# Varying a nanobody against a SnoaL-like domain

The starting design is a nanobody that lies across helices and strands of its target, a SnoaL-like domain from Enterobacterales.

Target: MSKETQIVIDALREIITNPQHEEEKIARYFSPDYQQQVDGKRLDYQGFIGHMALLKTLTSRMSLSVLAIAGDGNTVFTHHHVKVDKKSGQRSEIAVMARFTLASGRILRCDELTHLLVGELEDRDLGSRG

Starting nanobody: EVQVVESGGGLVQPGGSLRLSCAASGFSFSFSYVDIGWYRQAPGNQHERVAIIDSSGSTEYPDSVKGRFTISRDNAKNTGYLQMNSLKSEDTAVYYCATTIWLLLKVDSTYWGQGTQVTVSS

Co-folded model of the target and the binder:
Amino acid sequence: MSKETQIVIDALREIITNPQHEEEKIARYFSPDYQQQVDGKRLDYQGFIGHMALLKTLTSRMSLSVLAIAGDGNTVFTHHHVKVDKKSGQRSEIAVMARFTLASGRILRCDELTHLLVGELEDRDLGSRG
Amino acid sequence: EVQVVESGGGLVQPGGSLRLSCAASGFSFSFSYVDIGWYRQAPGNQHERVAIIDSSGSTEYPDSVKGRFTISRDNAKNTGYLQMNSLKSEDTAVYYCATTIWLLLKVDSTYWGQGTQVTVSS
């Protein structure tokens, strides 16, 4: 396993499986210039940190399964799943296909597509509001 | 904690105008990552979506209000607005603001206000 693929695995474990939002640990894996694109939405580093913080307050546990990973130089591709247990009691599972770009031993960019495997998107229609 | 509060409702004659405000607070990140929607419910009816503005500024309206209602946002004030012109009696309803925070891993969260009454009567 390359150094680059190991960095990506360790970063994913930190941001997904740590139930606490620990910015110092995240900064070990992600560049301060980090850019993320998820399903057409962009986040810079501060946006990513803010979204992760809120995500951790809404979830009790998340778990990671890496189905495939491949690297070539500073580019790493993953196929991974995330199981999400919300504090509401709802559960979901998401498939992720991601491309990571590294620079200077940290993740500089992530481009990913996600697909809901199990569960429902909250309140998208809002017609179910009681 | 994230909170959403509507204001600006009231009693107005047909043909009149009202401007609703949606003040959001408690976000730990920029409001520019939030989608804003306005919905209404009249007694005995289902909720009807009347306007959406996404984080890019793109808007959508159903035919029932298109041309009469305009949604806008001021991200610096964490506030959304609904300008309602040419009001009709069928616009009478409780109007709700909803903010949807797009989170990673499809963990989206929607926060609703308690509603503001709009009454259009001659």

Residues are numbered sequentially along each chain, not by an antibody scheme. The binder's CDR3 loop sets Leu103, Leu104 and Leu105 against a largely nonpolar surface, while its Lys106 reaches target Asp39. In CDR1, Phe29 rests on the target helix carrying His51, and Tyr33 meets target Leu43.

All structures and binding effects here are computed predictions, not laboratory observations. Each mutant is compared with the parent, the best design so far, and a swap is kept only if it comes out ahead.

## 1. Trp102 to phenylalanine

Phenylalanine in place of Trp102, in CDR3, leaves predicted binding about the same. Tryptophan lies against target Lys41, with its backbone hydrogen-bonded to target His51. The smaller ring only grazes both, so these contacts seem dispensable. Tryptophan stays.

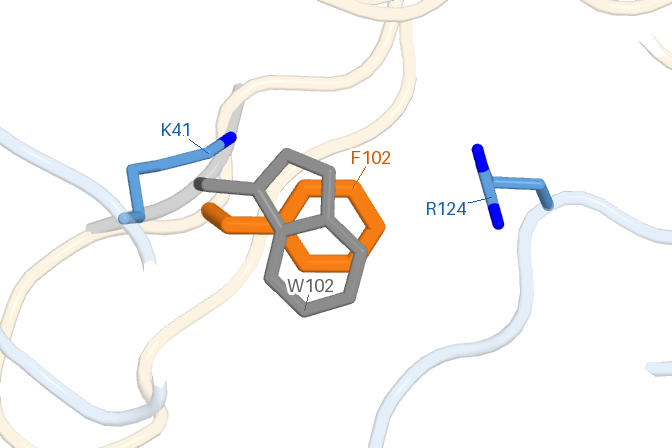
Phenylalanine (orange) in place of Trp102 (gray), with target Lys41 and Arg124 (blue). In every panel, a dashed line is a polar contact in that particular model; the text follows the consensus of the predictions, so the two can differ.

## 2. Tyr33 to phenylalanine

Phenylalanine in place of Tyr33 comes out level in the prediction. The ring still meets target Leu43 and adds Lys41 and Arg42, while binder Phe29 loses part of its helix contact. The hydroxyl appears unnecessary in this parent.

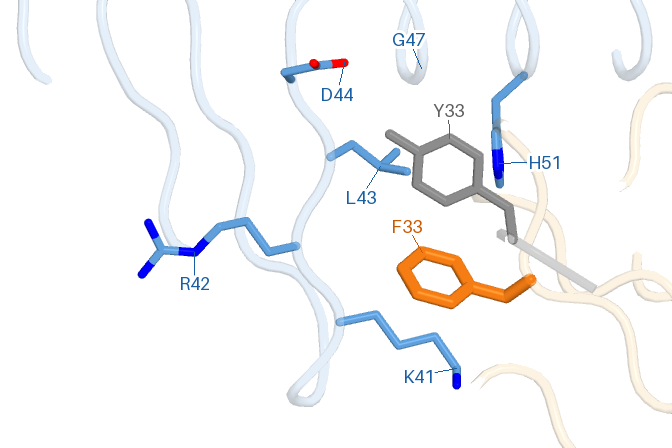
Phenylalanine in place of Tyr33, with target Lys41, Arg42 and Leu43.

## 3. Asp108 to asparagine

Asparagine in place of Asp108, in CDR3, is predicted to strengthen binding. Aspartate hardly reaches target Glu122, whereas asparagine settles against it and bonds through its backbone to target Lys86. Removing a negative charge beside a glutamate probably relieves repulsion. This mutant becomes the parent.

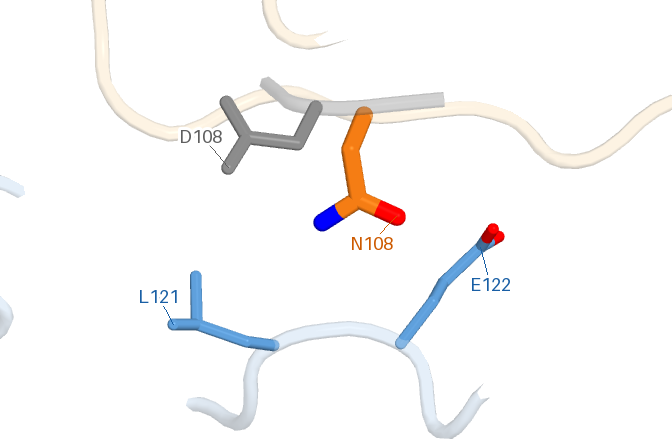
Asparagine in place of Asp108, with target Leu121 and Glu122.

## 4. Thr110 to alanine

Alanine in place of Thr110, in CDR3, brings a large predicted loss. Threonine has no lasting target contact, and alanine only brushes target Arg124 and Asp125, so direct contacts do not explain the result. Threonine may help shape the loop.

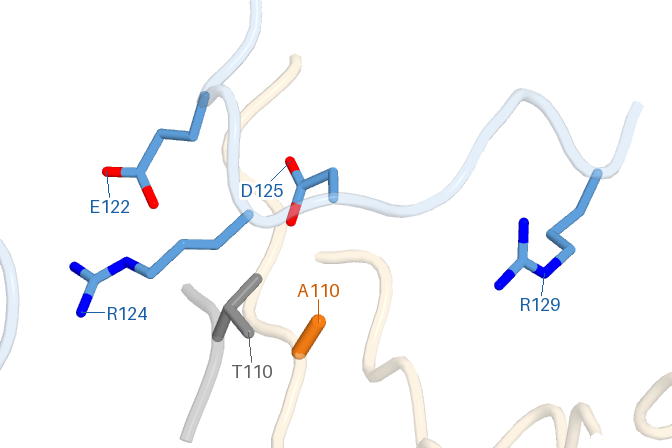
Alanine in place of Thr110, with target Arg124 and Asp125.

## 5. Phe29 to tyrosine

Tyrosine in place of Phe29 is predicted to weaken binding. Phenylalanine covers Gly50, His51 and Leu54 on the target helix, but tyrosine retains only Leu54. Its polar hydroxyl may be hard to accommodate on this patch.

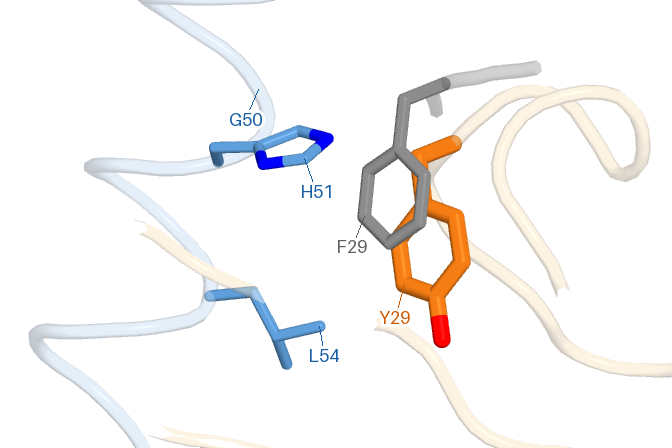
Tyrosine in place of Phe29, with target Gly50, His51 and Leu54.

## 6. Val107 to glutamate

With glutamate in place of Val107, in CDR3, the mutant comes out behind in the prediction. Glutamate keeps valine's contact with target Leu55 and adds a salt bridge to Lys86. Holding a charge beside a leucine may cost more than the bridge repays.

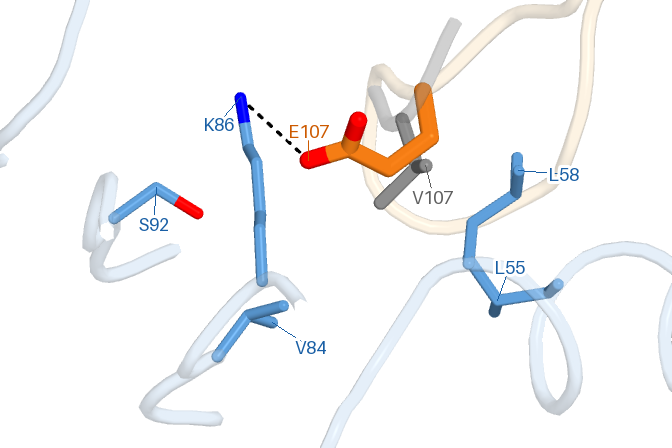
Glutamate in place of Val107, with target Leu55 and Lys86.

## 7. Phe29 to valine

Valine in place of Phe29 makes little predicted difference, so phenylalanine stays. Valine touches target His51 but gives up Gly50 and Leu54. Set beside the tyrosine mutant, this suggests that nonpolar character matters more here than a ring.

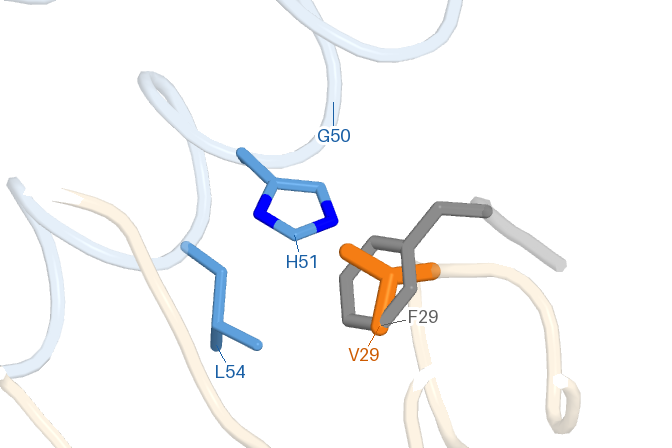
Valine in place of Phe29, with target Gly50, His51 and Leu54.

## 8. Ser28 to aspartate

Aspartate in place of Ser28, in CDR1, is predicted to diminish binding. Serine skims target Gly50, and aspartate finds no stable partner. The effect may be indirect, since the salt bridge from binder Asp35 to target Arg124 is among the contacts lost elsewhere.

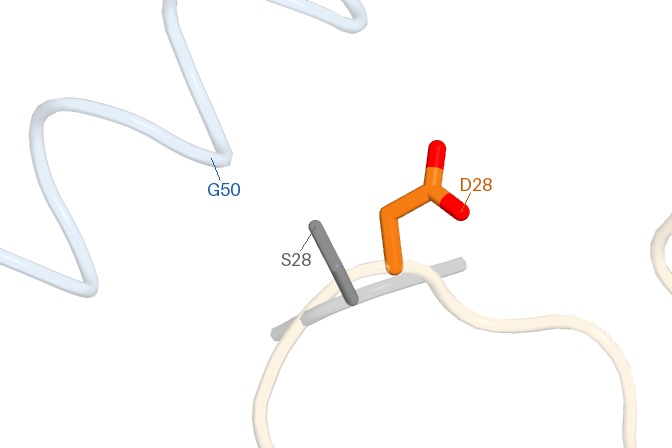
Aspartate in place of Ser28, with target Gly50.

## 9. Leu103 to tyrosine

Tyrosine in place of Leu103 falls far behind in the prediction. Leucine nestles among target His51, Leu54 and Leu55, whereas tyrosine lies farther along the helix, on Leu54 and Leu58. The long, flat ring probably fits poorly where a branched aliphatic chain sits well.

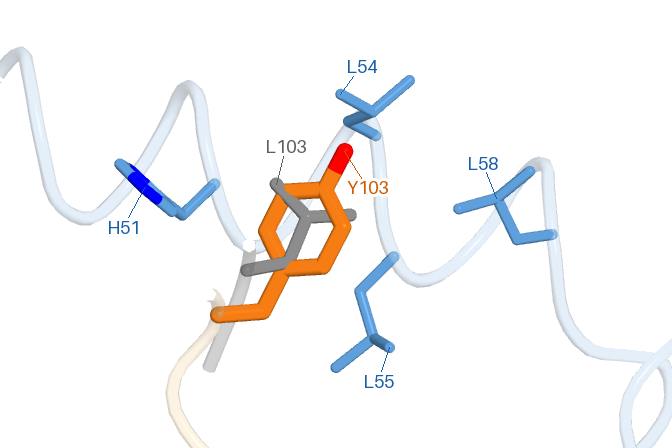
Tyrosine in place of Leu103, with target His51, Leu54, Leu55 and Leu58.

## 10. Lys106 to glycine

Glycine in place of Lys106 is predicted to weaken binding sharply. Lysine forms a salt bridge with target Asp39, hydrogen-bonds to Thr114 and lies against His115 and Leu121. Glycine has no side chain to do this, but the mutant cannot be placed reliably on the target, so its contacts are unknown.

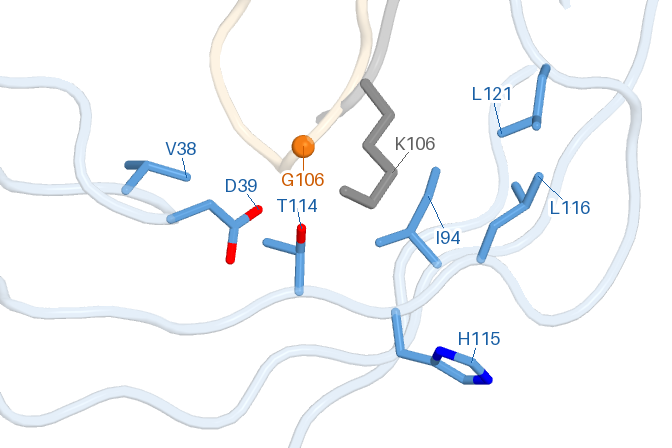
Glycine in place of Lys106, with target Asp39, Thr114, His115 and Leu121.

## 11. Ser109 to valine

Valine in place of Ser109, in CDR3, gives a predicted gain. Both residues touch target Leu58, but valine's methyl groups are probably better company for leucine than a hydroxyl is. Binder Lys106 also picks up target Ile94. The parent now carries Asn108 and Val109.

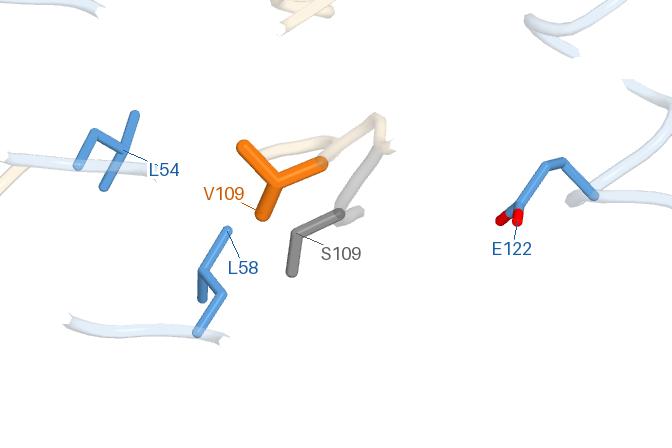
Valine in place of Ser109, with target Leu54 and Leu58.

## 12. Lys106 to alanine

Alanine in place of Lys106 produces a large predicted loss. Alanine keeps the contact with target Ile94 but forfeits the salt bridge to Asp39 and the hydrogen bond to Thr114. As with glycine, the likely cause is the missing charged tip.

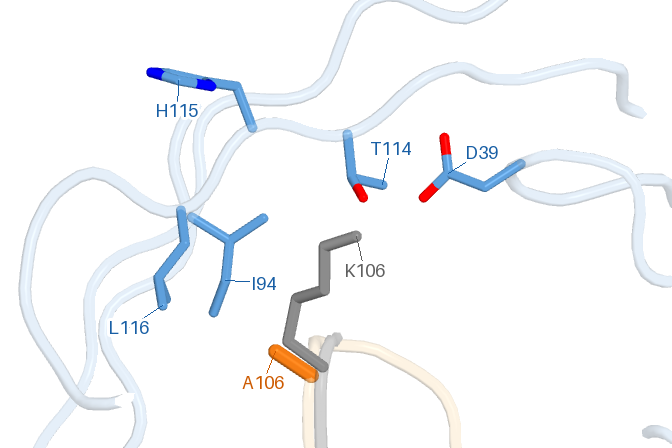
Alanine in place of Lys106, with target Asp39, Ile94 and Thr114.

## 13. Val109 to leucine

Leucine in place of Val109 is predicted to diminish binding greatly. Although longer, leucine scarcely meets target Leu58, against which valine rests. Hydrophobicity alone seems insufficient, and valine's compact shape, branched close to the backbone, may be what fits.

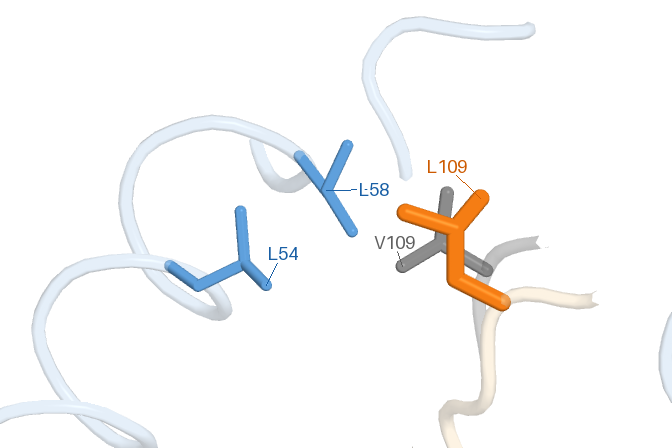
Leucine in place of Val109, with target Leu54 and Leu58.

## 14. Tyr33 to arginine

Arginine in place of Tyr33 comes out behind in the prediction. In this parent, tyrosine lies against target Leu43, Gly47 and His51 and hydrogen-bonds to the side chain and backbone of Asp44. Arginine keeps only Leu43, and the binder shifts on the target. A flexible, charged chain seems a poor substitute for the ring.

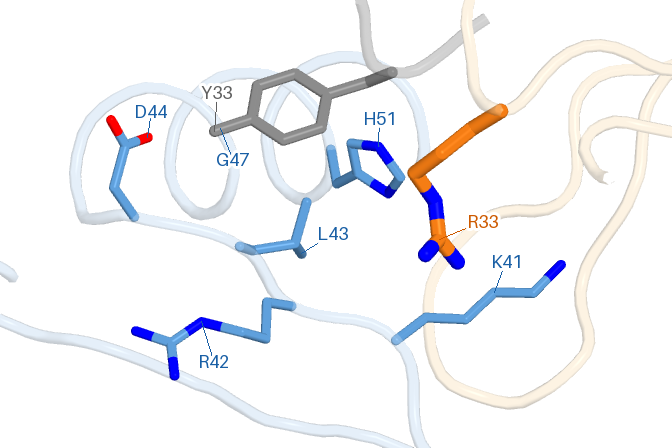
Arginine in place of Tyr33, with target Leu43, Asp44, Gly47 and His51.

## 15. Tyr33 to glutamine

Glutamine in place of Tyr33 gives a predicted loss. It hydrogen-bonds to target His51 but lacks tyrosine's packing and its bonds to target Asp44. Since phenylalanine is tolerated in an earlier parent, the missing ring is the likelier cause.

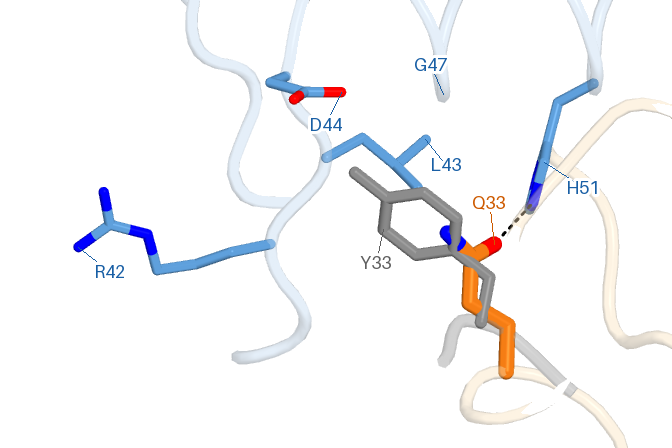
Glutamine in place of Tyr33, with target Leu43, Asp44 and His51.

## 16. Leu105 to glycine

Glycine in place of Leu105 is predicted to boost binding. Leucine presses on target Met62, Val82 and Val84, while glycine only brushes Val38, Asp39 and Thr114, so its own contacts do not explain the gain. Glycine may let the loop resettle: binder Ile101 now meets target His51 and Leu54. Binder Asp35 also gains a salt bridge to target Lys41. Gly105 joins the parent.

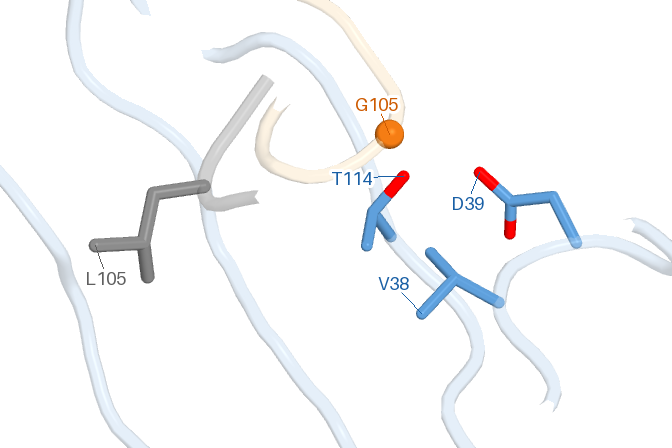
Glycine in place of Leu105, with the old binder overlaid on the new pose and target Val38, Asp39 and Thr114.

## 17. Lys106 to alanine, beside Gly105

Alanine in place of Lys106, now in the Gly105 parent, comes out far behind in the prediction. Lysine here bonds to target Asp39 and Thr114 and runs along Ile94, Leu116 and Leu121. Alanine retains only Leu116. The altered loop apparently still needs lysine's reach and charge.

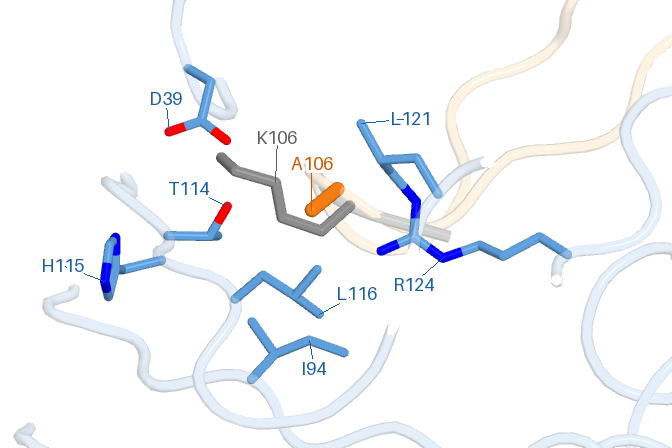
Alanine in place of Lys106, with target Asp39, Thr114, Leu116 and Leu121.

## 18. Asn108 to valine

Valine in place of Asn108 leaves predicted binding essentially unchanged, and asparagine stays. Hydrogen bonds to target Lys86 and the Glu122 backbone give way to simple packing on Glu122. This supports the idea that the earlier gain here comes from removing aspartate's charge.

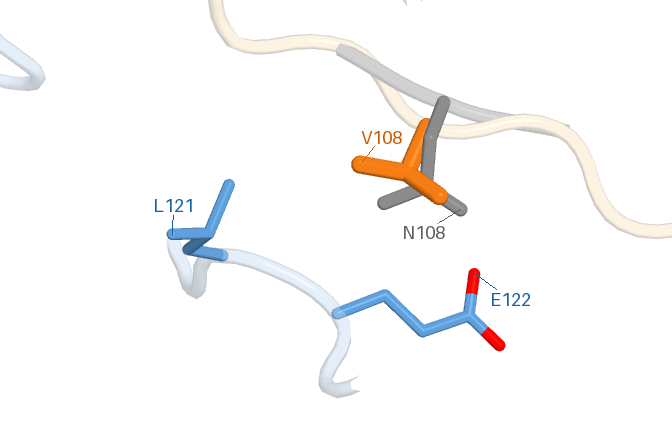
Valine in place of Asn108, with target Leu121 and Glu122.

## What the predictions favor

The best design is mutant 16, which carries Gly105, Asn108 and Val109. It comes out far ahead of the start in the prediction, and its interface is modelled with confidence.

Final nanobody: EVQVVESGGGLVQPGGSLRLSCAASGFSFSFSYVDIGWYRQAPGNQHERVAIIDSSGSTEYPDSVKGRFTISRDNAKNTGYLQMNSLKSEDTAVYYCATTIWLLGKVNVTYWGQGTQVTVSS

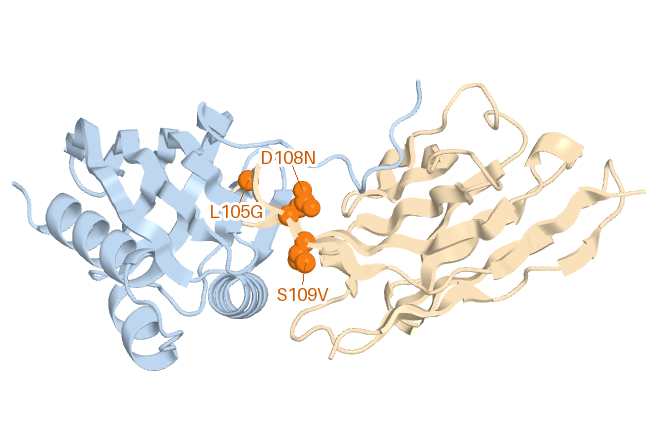
The final complex, with the target pale blue, the binder pale orange and side chains that differ from the start as orange spheres.

The predictions favor a binder that sends a lysine from position 106 to target Asp39 and Thr114 and covers the His51 to Leu58 helix with well-fitted nonpolar side chains. That means leucine at binder position 103, valine at 109, and phenylalanine or valine at 29. They also favor an aromatic ring at 33, an uncharged residue at 108, glycine over leucine at 105, and threonine over alanine at 110.

The swaps to avoid are those that shorten Lys106, add bulk at 103 or 109, add a hydroxyl to the ring at 29, or put an acidic side chain at 28, 107 or 108.